Substitutions in a minibinder against Death on curing protein

The target is Death on curing protein from Alicyclobacillus.

Target sequence: MIRYLSADDIRQIHAEAIERYGGVPGEHEPGAIEFMAQKPTMEVYGSELYPGLFLKAAVYLEGFATRQFFVDGNKRTAFLCAWTFLYLNGFHLVVDQDDGYAFCMRVANGQAELEEIAEWLHEHSHSLPVL

Starting binder sequence: MNKEDFVKFFKKALKKANPFFAVAFRIVARHILEDNLSDEELEKRAKQLAKIIKEMADLFSDESDDDDDN

The predicted pose of the binder on its target:
């Protein structure tokens, strides 16, 4: 069974990123974080809109990186949400710092399609051993 | 390892964590505790998590993590 991030998980990630690295706290749009928590689970006519673990992780990354749901910390939140989601589901995302930063900037600028983001996440992820 | 032992073990492992990932590790630990695993399964998850925490700390060498340039 796939483990999803709750709105509380997402807000905790953001709050600690701001506490640690600075920036202005706050959310621009009421309900947006709750929507993003549910978005990877969405179905139309009984079919998933975002099938597969890496496409679901890409939904978190793309949504938080390209939309300013928070005042600051959006790229950090996006990356940490994707990382945490993958870990909860048995994958360890390992990315060289320069490659990770460059890719997140492409995503934030709207220069990566969702499927491309999913592929990038998959290419940089390893199965967690046992269990 | 029961849940109380897990919390003590995790807090010790977290002291050495890369600060950027610390929140993610805390969220993962909470999900593990919520799964109500057997003591044996909980111990396996704890050891795996501690190994990853150590590996992530070594990977980033304690230099400032500037991924937050939003």
């Amino acid at each position: 069974m796939i483990r999803y991030l709750s709105a509380d998980d997402i807000r905790q990630i953001h709050a600690e990123a701001i506490e640690r690295y600075g920036g202005v706290p706050g959310e621009h749009e009421p309900g947006a974080i709750e929507f993003m928590a549910q978005k990877p689970t969405m179905e139309v006519y009984g079919s998933e809109l975002y099938p597969g673990l890496f496409l679901k992780a890409a939904v978190y990354l793309e949504g938080f990186a390209t939309r300013q749901f928070f005042v600051d910390g959006n790229k950090r939140t996006a990356f940490l949400c994707a990382w945490t989601f993958l870990y909860l589901n048995g994958f360890h995302l390992v990315v060289d710092q320069d490659d990770g930063y460059a890719f997140c900037m492409r995503v934030a600028n709207g220069q990566a399609e969702l499927e491309e983001i999913a592929e990038w996440l998959h290419e940089h992820s390893h199965s967690l051993p046992v269990l | 390892m029961n849940k109380e032992d897990f919390v003590k073990f995790f807090k010790k492992a977290l002291k050495k964590a890369n600060p950027f990932f610390a929140v993610a590790f805390r969220i993962v630990a909470r999900h593990i505790l919520e799964d109500n695993l057997s003591d044996e399964e909980l111990e396996k998850r704890a050891k795996q998590l501690a190994k990853i925490i150590k590996e992530m700390a070594d990977l980033f060498s304690d230099e400032s993590d500037d991924d937050d340039d939003n």

Every structure and binding effect described here is a computed prediction, and none has been measured.

If the starting binder is edited by Leu49→Val and Asp66→Ala, it is predicted to bind about as strongly. Leu49, in helix 3, rests against the target's Tyr87, which the shorter valine only grazes. Loop position 66 has no lasting contact with either side chain. The starting design remains the parent sequence.

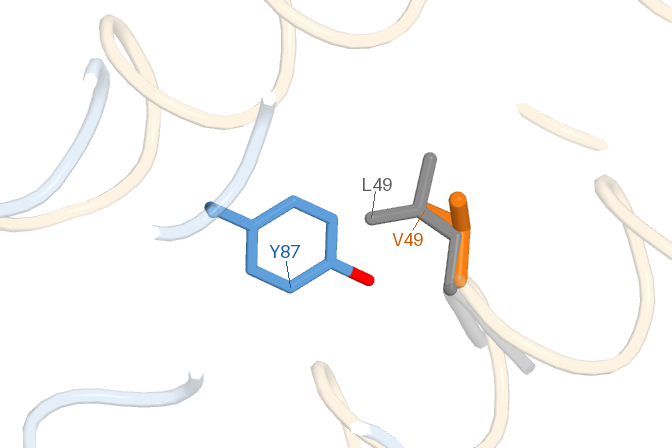
Leu49→Val beside the target's Tyr87, with the old side chain gray, the new one orange and target residues blue. Throughout, dashed lines are the polar contacts of just the one model drawn; the discussion ignores those that don't recur across predictions.

The next step makes Asp67→Glu, Asp69→Gln and Asn70→Ser in the binder's tail, and the predicted hold is neither tighter nor looser. Position 67 still brushes the target's Arg76, while positions 69 and 70 let go of its Lys75, giving up a backbone hydrogen bond from Asn70. These tail contacts appear dispensable, and the parent stands.

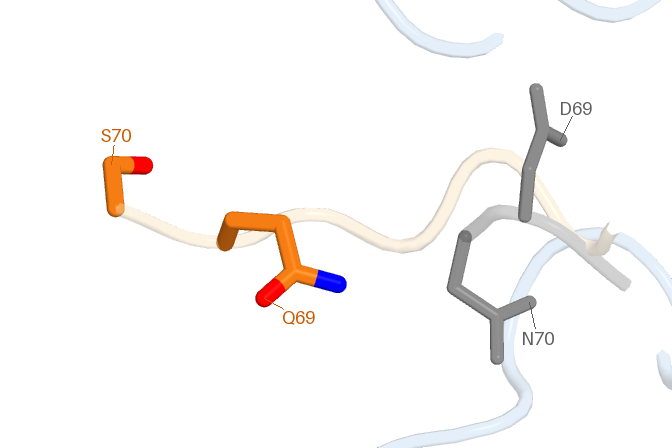
Asn70→Ser and Asp69→Gln, with the old binder laid onto the new pose and no target residue close enough to draw.

Glu55→Tyr, Leu59→Phe and Asp68→Leu are expected to leave affinity much as it is. The new rings in helix 3 settle on the target's His92 and Val94, previously just within reach. Leu68 trades a backbone hydrogen bond to the target's Arg76 for packing against Arg76, Tyr101 and Cys104. The contacts do not explain why this extra packing earns nothing, and the substitutions are dropped.

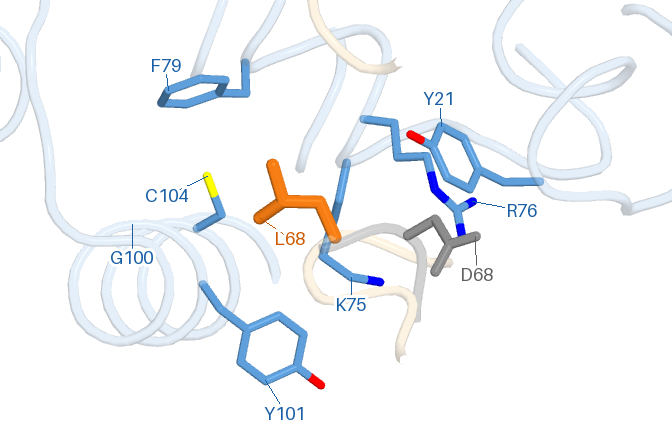
Asp68→Leu among target residues including Arg76, Tyr101 and Cys104.

With Val28→Ile, Ile52→Thr and Met56→Ala, the binder should bind about as strongly, according to the model. Ile28, in helix 2, keeps the target's Tyr87 and Leu88 and adds Trp83 and Thr84. Thr52 leaves the target's Leu128 but reaches Trp83 and hydrogen-bonds to Tyr87, while Ala56 falls short of His92. Gains and losses may cancel, and the parent is unchanged.

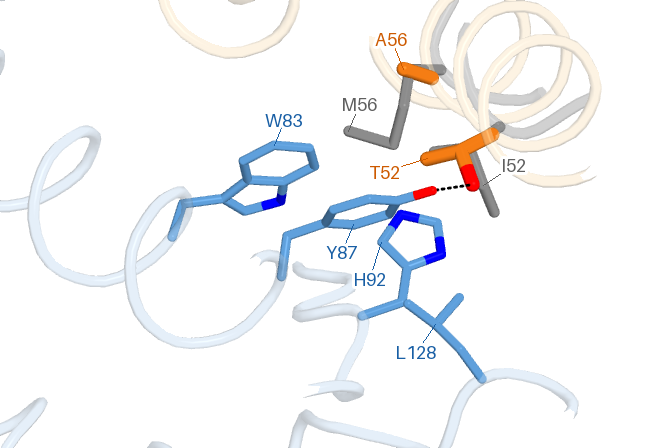
Ile52→Thr and Met56→Ala near the target's Trp83, Tyr87, His92 and Leu128.

Now the change is Val28→Ile, Lys44→Ala and Glu55→Leu, and the predicted hold is tighter. Ile28 extends its packing to the target's Thr84. In helix 3, Ala44 still meets the target's Leu131 and Leu55 still only skims His92, while the binder's Gln48, Lys51 and Ile52 pick up Leu131, Pro129 and Trp83, respectively. A closer nonpolar fit is a plausible cause, though no substitution can be credited alone. This becomes the parent sequence.

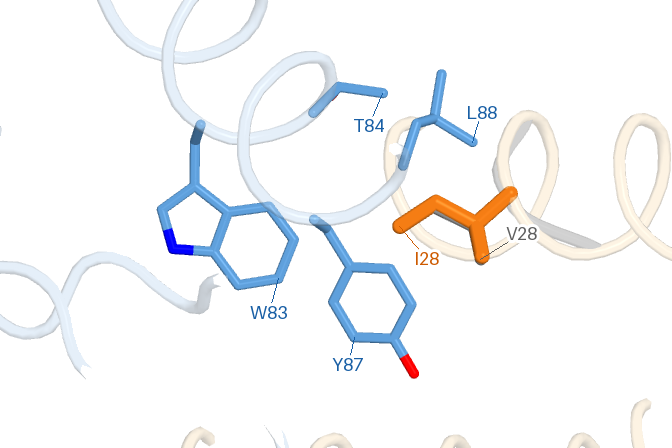
Val28→Ile beside the target's Trp83, Thr84, Tyr87 and Leu88.

Phe21→Met, Val23→Arg and Ile27→Tyr, all in helix 2, sharply compromise predicted affinity. In the parent, Phe21 lies on the target's Phe79, Leu80 and Trp83, Val23 on Gln12, Ile13 and Glu16, and Ile27 on Asp9, Gln12, Ile13 and Thr84. The variant cannot be placed reliably, so its contacts are unknown. Losing the ring or crowding the compact sites could be responsible, and the parent is kept.

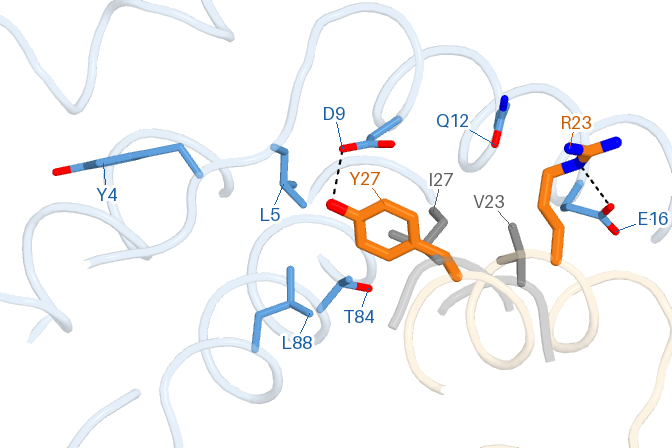
Ile27→Tyr and Val23→Arg near target residues including Asp9, Gln12, Glu16 and Thr84.

If the parent takes Phe20→Ile and Arg26→Ile, it is predicted to bind far less strongly. Phe20 nestles among the target's Tyr21, Arg76, Phe79 and Leu80, where isoleucine makes only glancing contact. Ile26 cannot replace the salt bridge from Arg26 to the target's Glu16. Either loss in helix 2 could account for the drop, and neither substitution is retained.

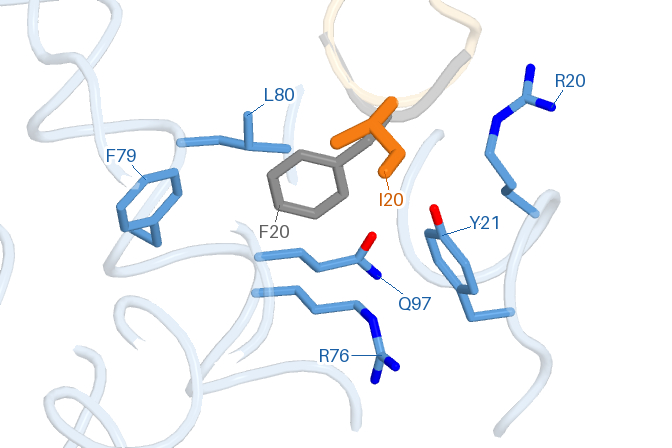
Phe20→Ile among the target's Arg20, Tyr21, Arg76, Phe79, Leu80 and Gln97.

For Ala44→Ile and Arg45→Leu, the computed hold is essentially unchanged. At the target's C-terminal end, position 44 shifts from Leu131 to Val130, and Leu45 packs on both, where arginine only grazed Leu131. Meanwhile the binder's Gln48 loses its hydrogen bond to the backbone of the target's Pro129. This looks like an even exchange, and the parent stays.

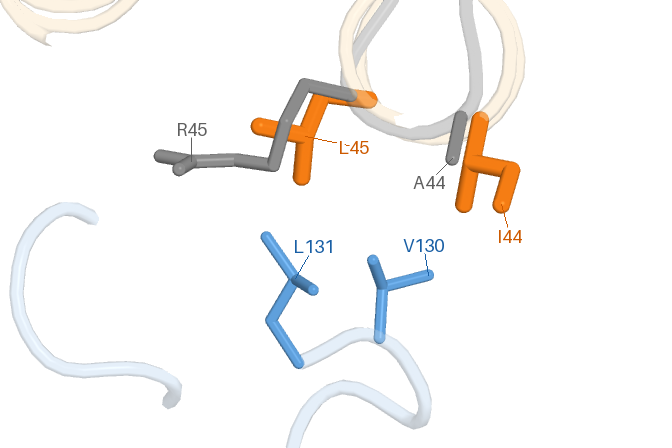
Ala44→Ile and Arg45→Leu beside the target's Val130 and Leu131.

Phe21→Val and Leu59→Trp cut predicted affinity severely. Valine withdraws from the target's Phe79 and Trp83 and scarcely reaches Leu80. Trp59 moves onto Phe79 and Trp83, and the binder's Phe20 slides from Phe79 toward the target's Ile13, Glu16 and Ala17. A ring supplied from helix 3 apparently does not make up for Phe21, so the pair is discarded.

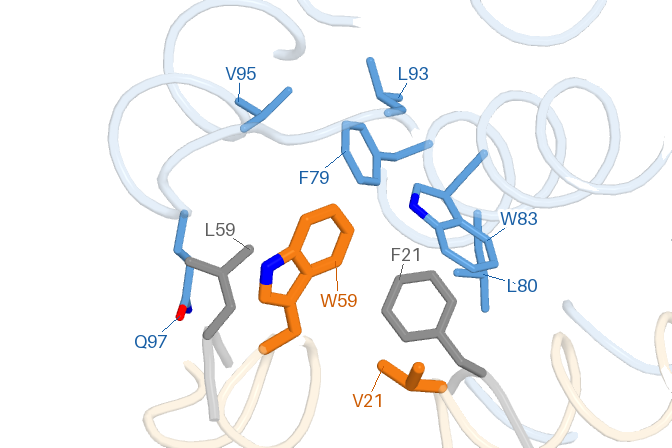
Leu59→Trp and Phe21→Val near the target's Phe79, Leu80 and Trp83, with the old binder laid onto the new pose.

Edited by Val23→Asn, Gln48→Met and Lys51→Tyr, the binder is expected to bind less strongly. Asn23 gains hydrogen bonds to the target's Gln12 backbone and Glu16 but loses Ile13. Met48 spreads along the target's Leu128 to Leu131 without glutamine's hydrogen bond, and Tyr51 leaves Pro129. The new polar bonds may not repay the cost of stripping water from asparagine, although the other substitutions could equally be at fault. The parent is retained.

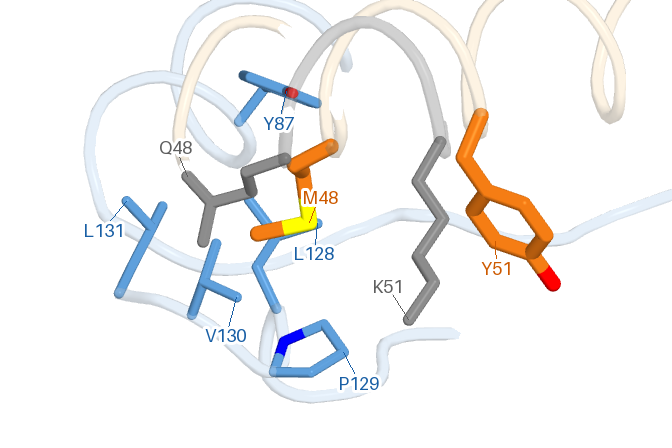
Gln48→Met and Lys51→Tyr near the target's Tyr87 and Leu128 to Leu131.

The following step combines Arg26→Met, Arg45→Ala and Gln48→Ile, and the predicted hold is much looser. Met26 gives up the salt bridge to the target's Glu16 and merely brushes Gln12. Ile48 loses the target's Leu128 and the Pro129 hydrogen bond, while position 45 remains marginal. That hydrogen bond has already been lost without penalty, whereas both Arg26 replacements accompany large drops, so the salt bridge is the likelier cause. The parent stands.

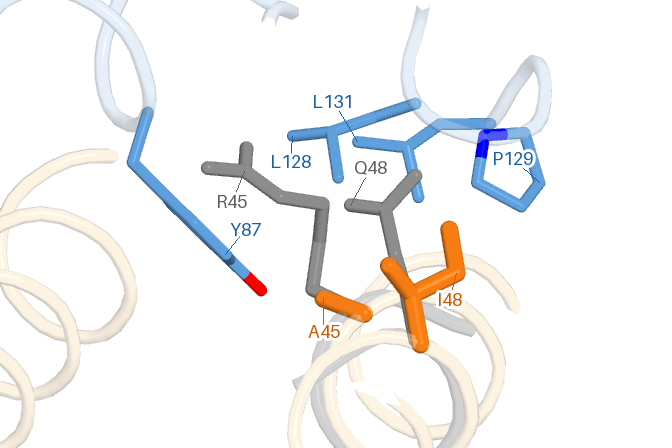
Gln48→Ile and Arg45→Ala near the target's Tyr87, Leu128, Pro129 and Leu131.

Phe60→Tyr, Ser61→Gly and Glu63→Ser spare predicted affinity without improving it. At the end of helix 3, tyrosine exchanges phenylalanine's packing on the target's Val95 and Gln97 for a hydrogen bond to the Val95 backbone, apparently an even trade. Loop positions 61 and 63 make no lasting contact before or after. None is carried forward.

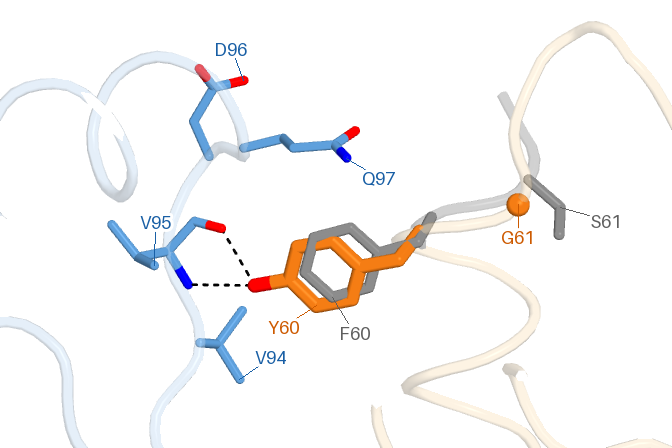
Phe60→Tyr and Ser61→Gly near the target's Val94, Val95, Asp96 and Gln97.

If Arg30→Leu and Phe60→Asp are introduced, the binder is predicted to bind about as strongly. Leu30, in helix 2, abandons a salt bridge to the target's Asp9 and a hydrogen bond to Gln12, and Asp60 leaves Val95 and Gln97. The binder's Ile28 and Met56 gain the target's Trp83 and His92, respectively, which may compensate. Not every salt bridge appears necessary, but the parent is not displaced.

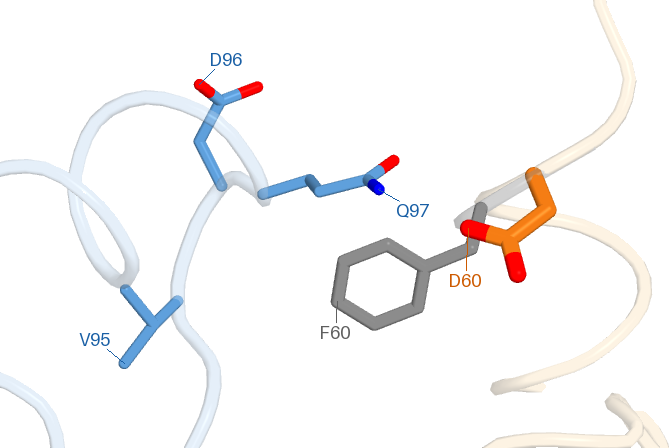
Phe60→Asp near the target's Val95, Asp96 and Gln97.

With Ile52→Val and Phe60→Trp, the modelled hold is tighter. Val52 keeps the target's Trp83, Tyr87 and Pro129 while releasing His92 and Leu128. Trp60 packs against the target's Phe79, Asp96 and Gln97 and hydrogen-bonds to the Val95 backbone, and the binder's Leu59 now lies along Val94 to Asp96. The indole offers both the packing seen with phenylalanine and the bond seen with tyrosine, which may explain the gain, though Val52 could contribute. This is the new parent sequence.

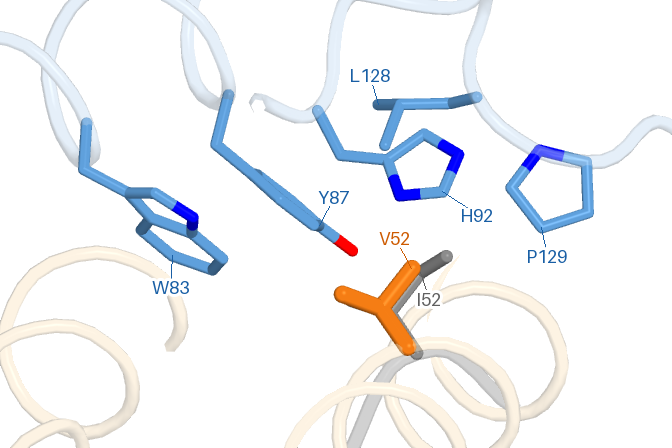
Ile52→Val among the target's Trp83, Tyr87, His92, Leu128 and Pro129.

Ser64→Asp and Asp67→Ala leave computed affinity about level. Position 64 stays clear of the target, while position 67, previously unengaged, gains a backbone hydrogen bond to the target's Arg76. A bond from a presumably mobile tail seems to be worth little, and the parent stays.

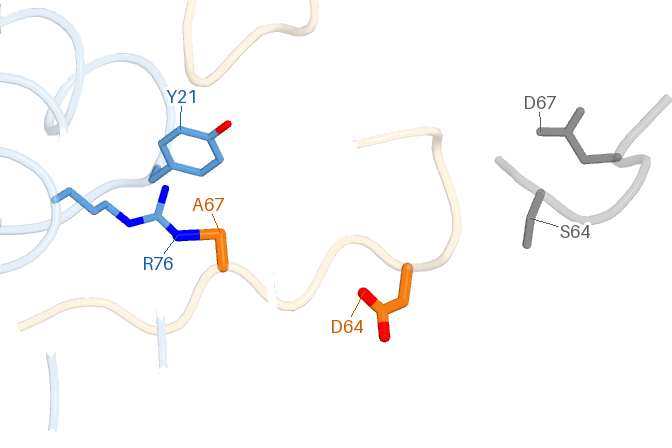
Asp67→Ala and Ser64→Asp near the target's Tyr21 and Arg76, with the old binder laid onto the new pose.

Given Phe21→Arg and Leu55→Ile, the binder is predicted to bind far less strongly. Arginine loses the target's Phe79 and Trp83 and only grazes Leu80, as valine did. Ile55 keeps the target's His92 but loses Val94. A charged side chain is a poor match for the nonpolar patch at position 21, and the missing ring is again the leading suspect. Both substitutions are rejected.

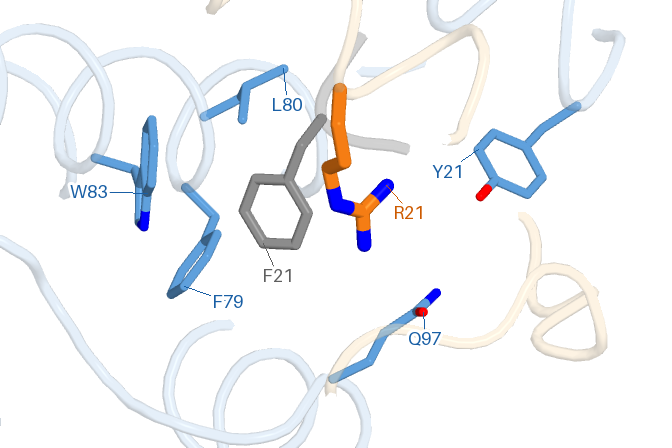
Phe21→Arg near the target's Tyr21, Phe79, Leu80, Trp83 and Gln97.

For Arg45→His, Ser64→Asp and Asp65→Gly, the predicted hold is neither tighter nor looser. His45 reaches the target's Val130, which arginine did not, and the binder's Gln48 switches its hydrogen bond from the Pro129 backbone to that of Val130. The loop positions remain unengaged. The target's end seems to accept several arrangements, and the parent is kept.

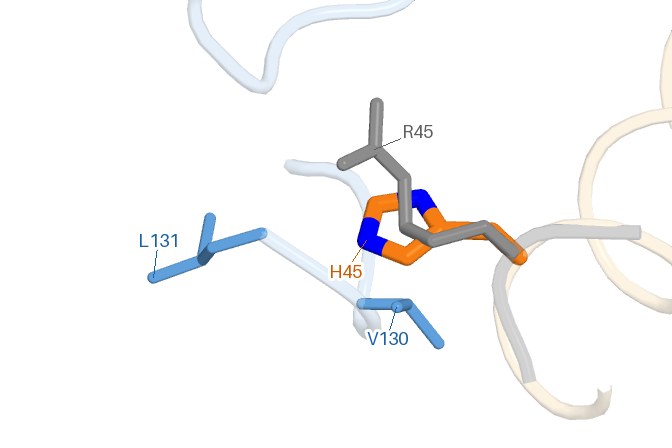
Arg45→His beside the target's Val130 and Leu131.

The best design carries Val28→Ile, Lys44→Ala, Ile52→Val, Glu55→Leu and Phe60→Trp. It is predicted to bind more strongly than the start, with a confidently modelled interface.

Final binder sequence: MNKEDFVKFFKKALKKANPFFAVAFRIIARHILEDNLSDEELEARAKQLAKVIKLMADLWSDESDDDDDN

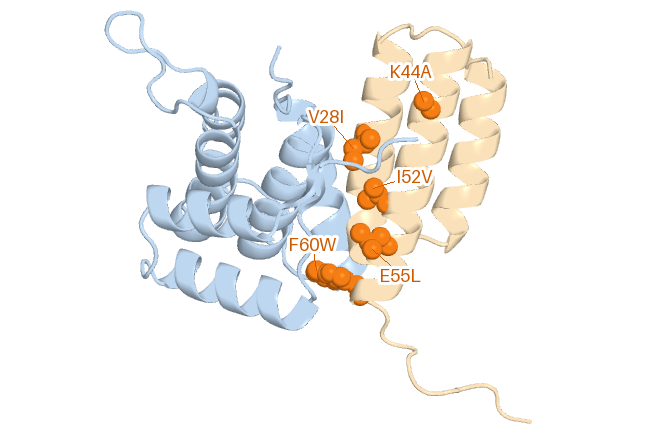
The final complex, with the target pale blue, the binder pale orange and the side chains that differ from the start as orange spheres.

The predictions favor a binder anchored by helix 2, with aromatic Phe20 and Phe21 covering the target's patch around Phe79, Leu80 and Trp83, and positively charged Arg26 paired with its Glu16. Every variant replacing one of these fares far worse, although none is changed alone. Compact nonpolar side chains appear to suit binder positions 23 and 27, against the target's Ile13, and position 28, against its Tyr87. On helix 3, the favored combination is valine at 52 by the target's Trp83 and Tyr87, leucines at 55 and 59 along its His92 to Asp96 stretch, and tryptophan at 60, packing on Phe79 and bonding to the Val95 backbone.

The predictions argue against removing the rings at 20 and 21 or the charge at 26 and, more tentatively, against polar or bulky residues at 23 and 27 or replacing Gln48. The binder's Arg30, positions 44 and 45 and acidic tail tolerate change, but extra contacts from helix 3 positions 44 and 45 or from the tail show no predicted benefit by themselves.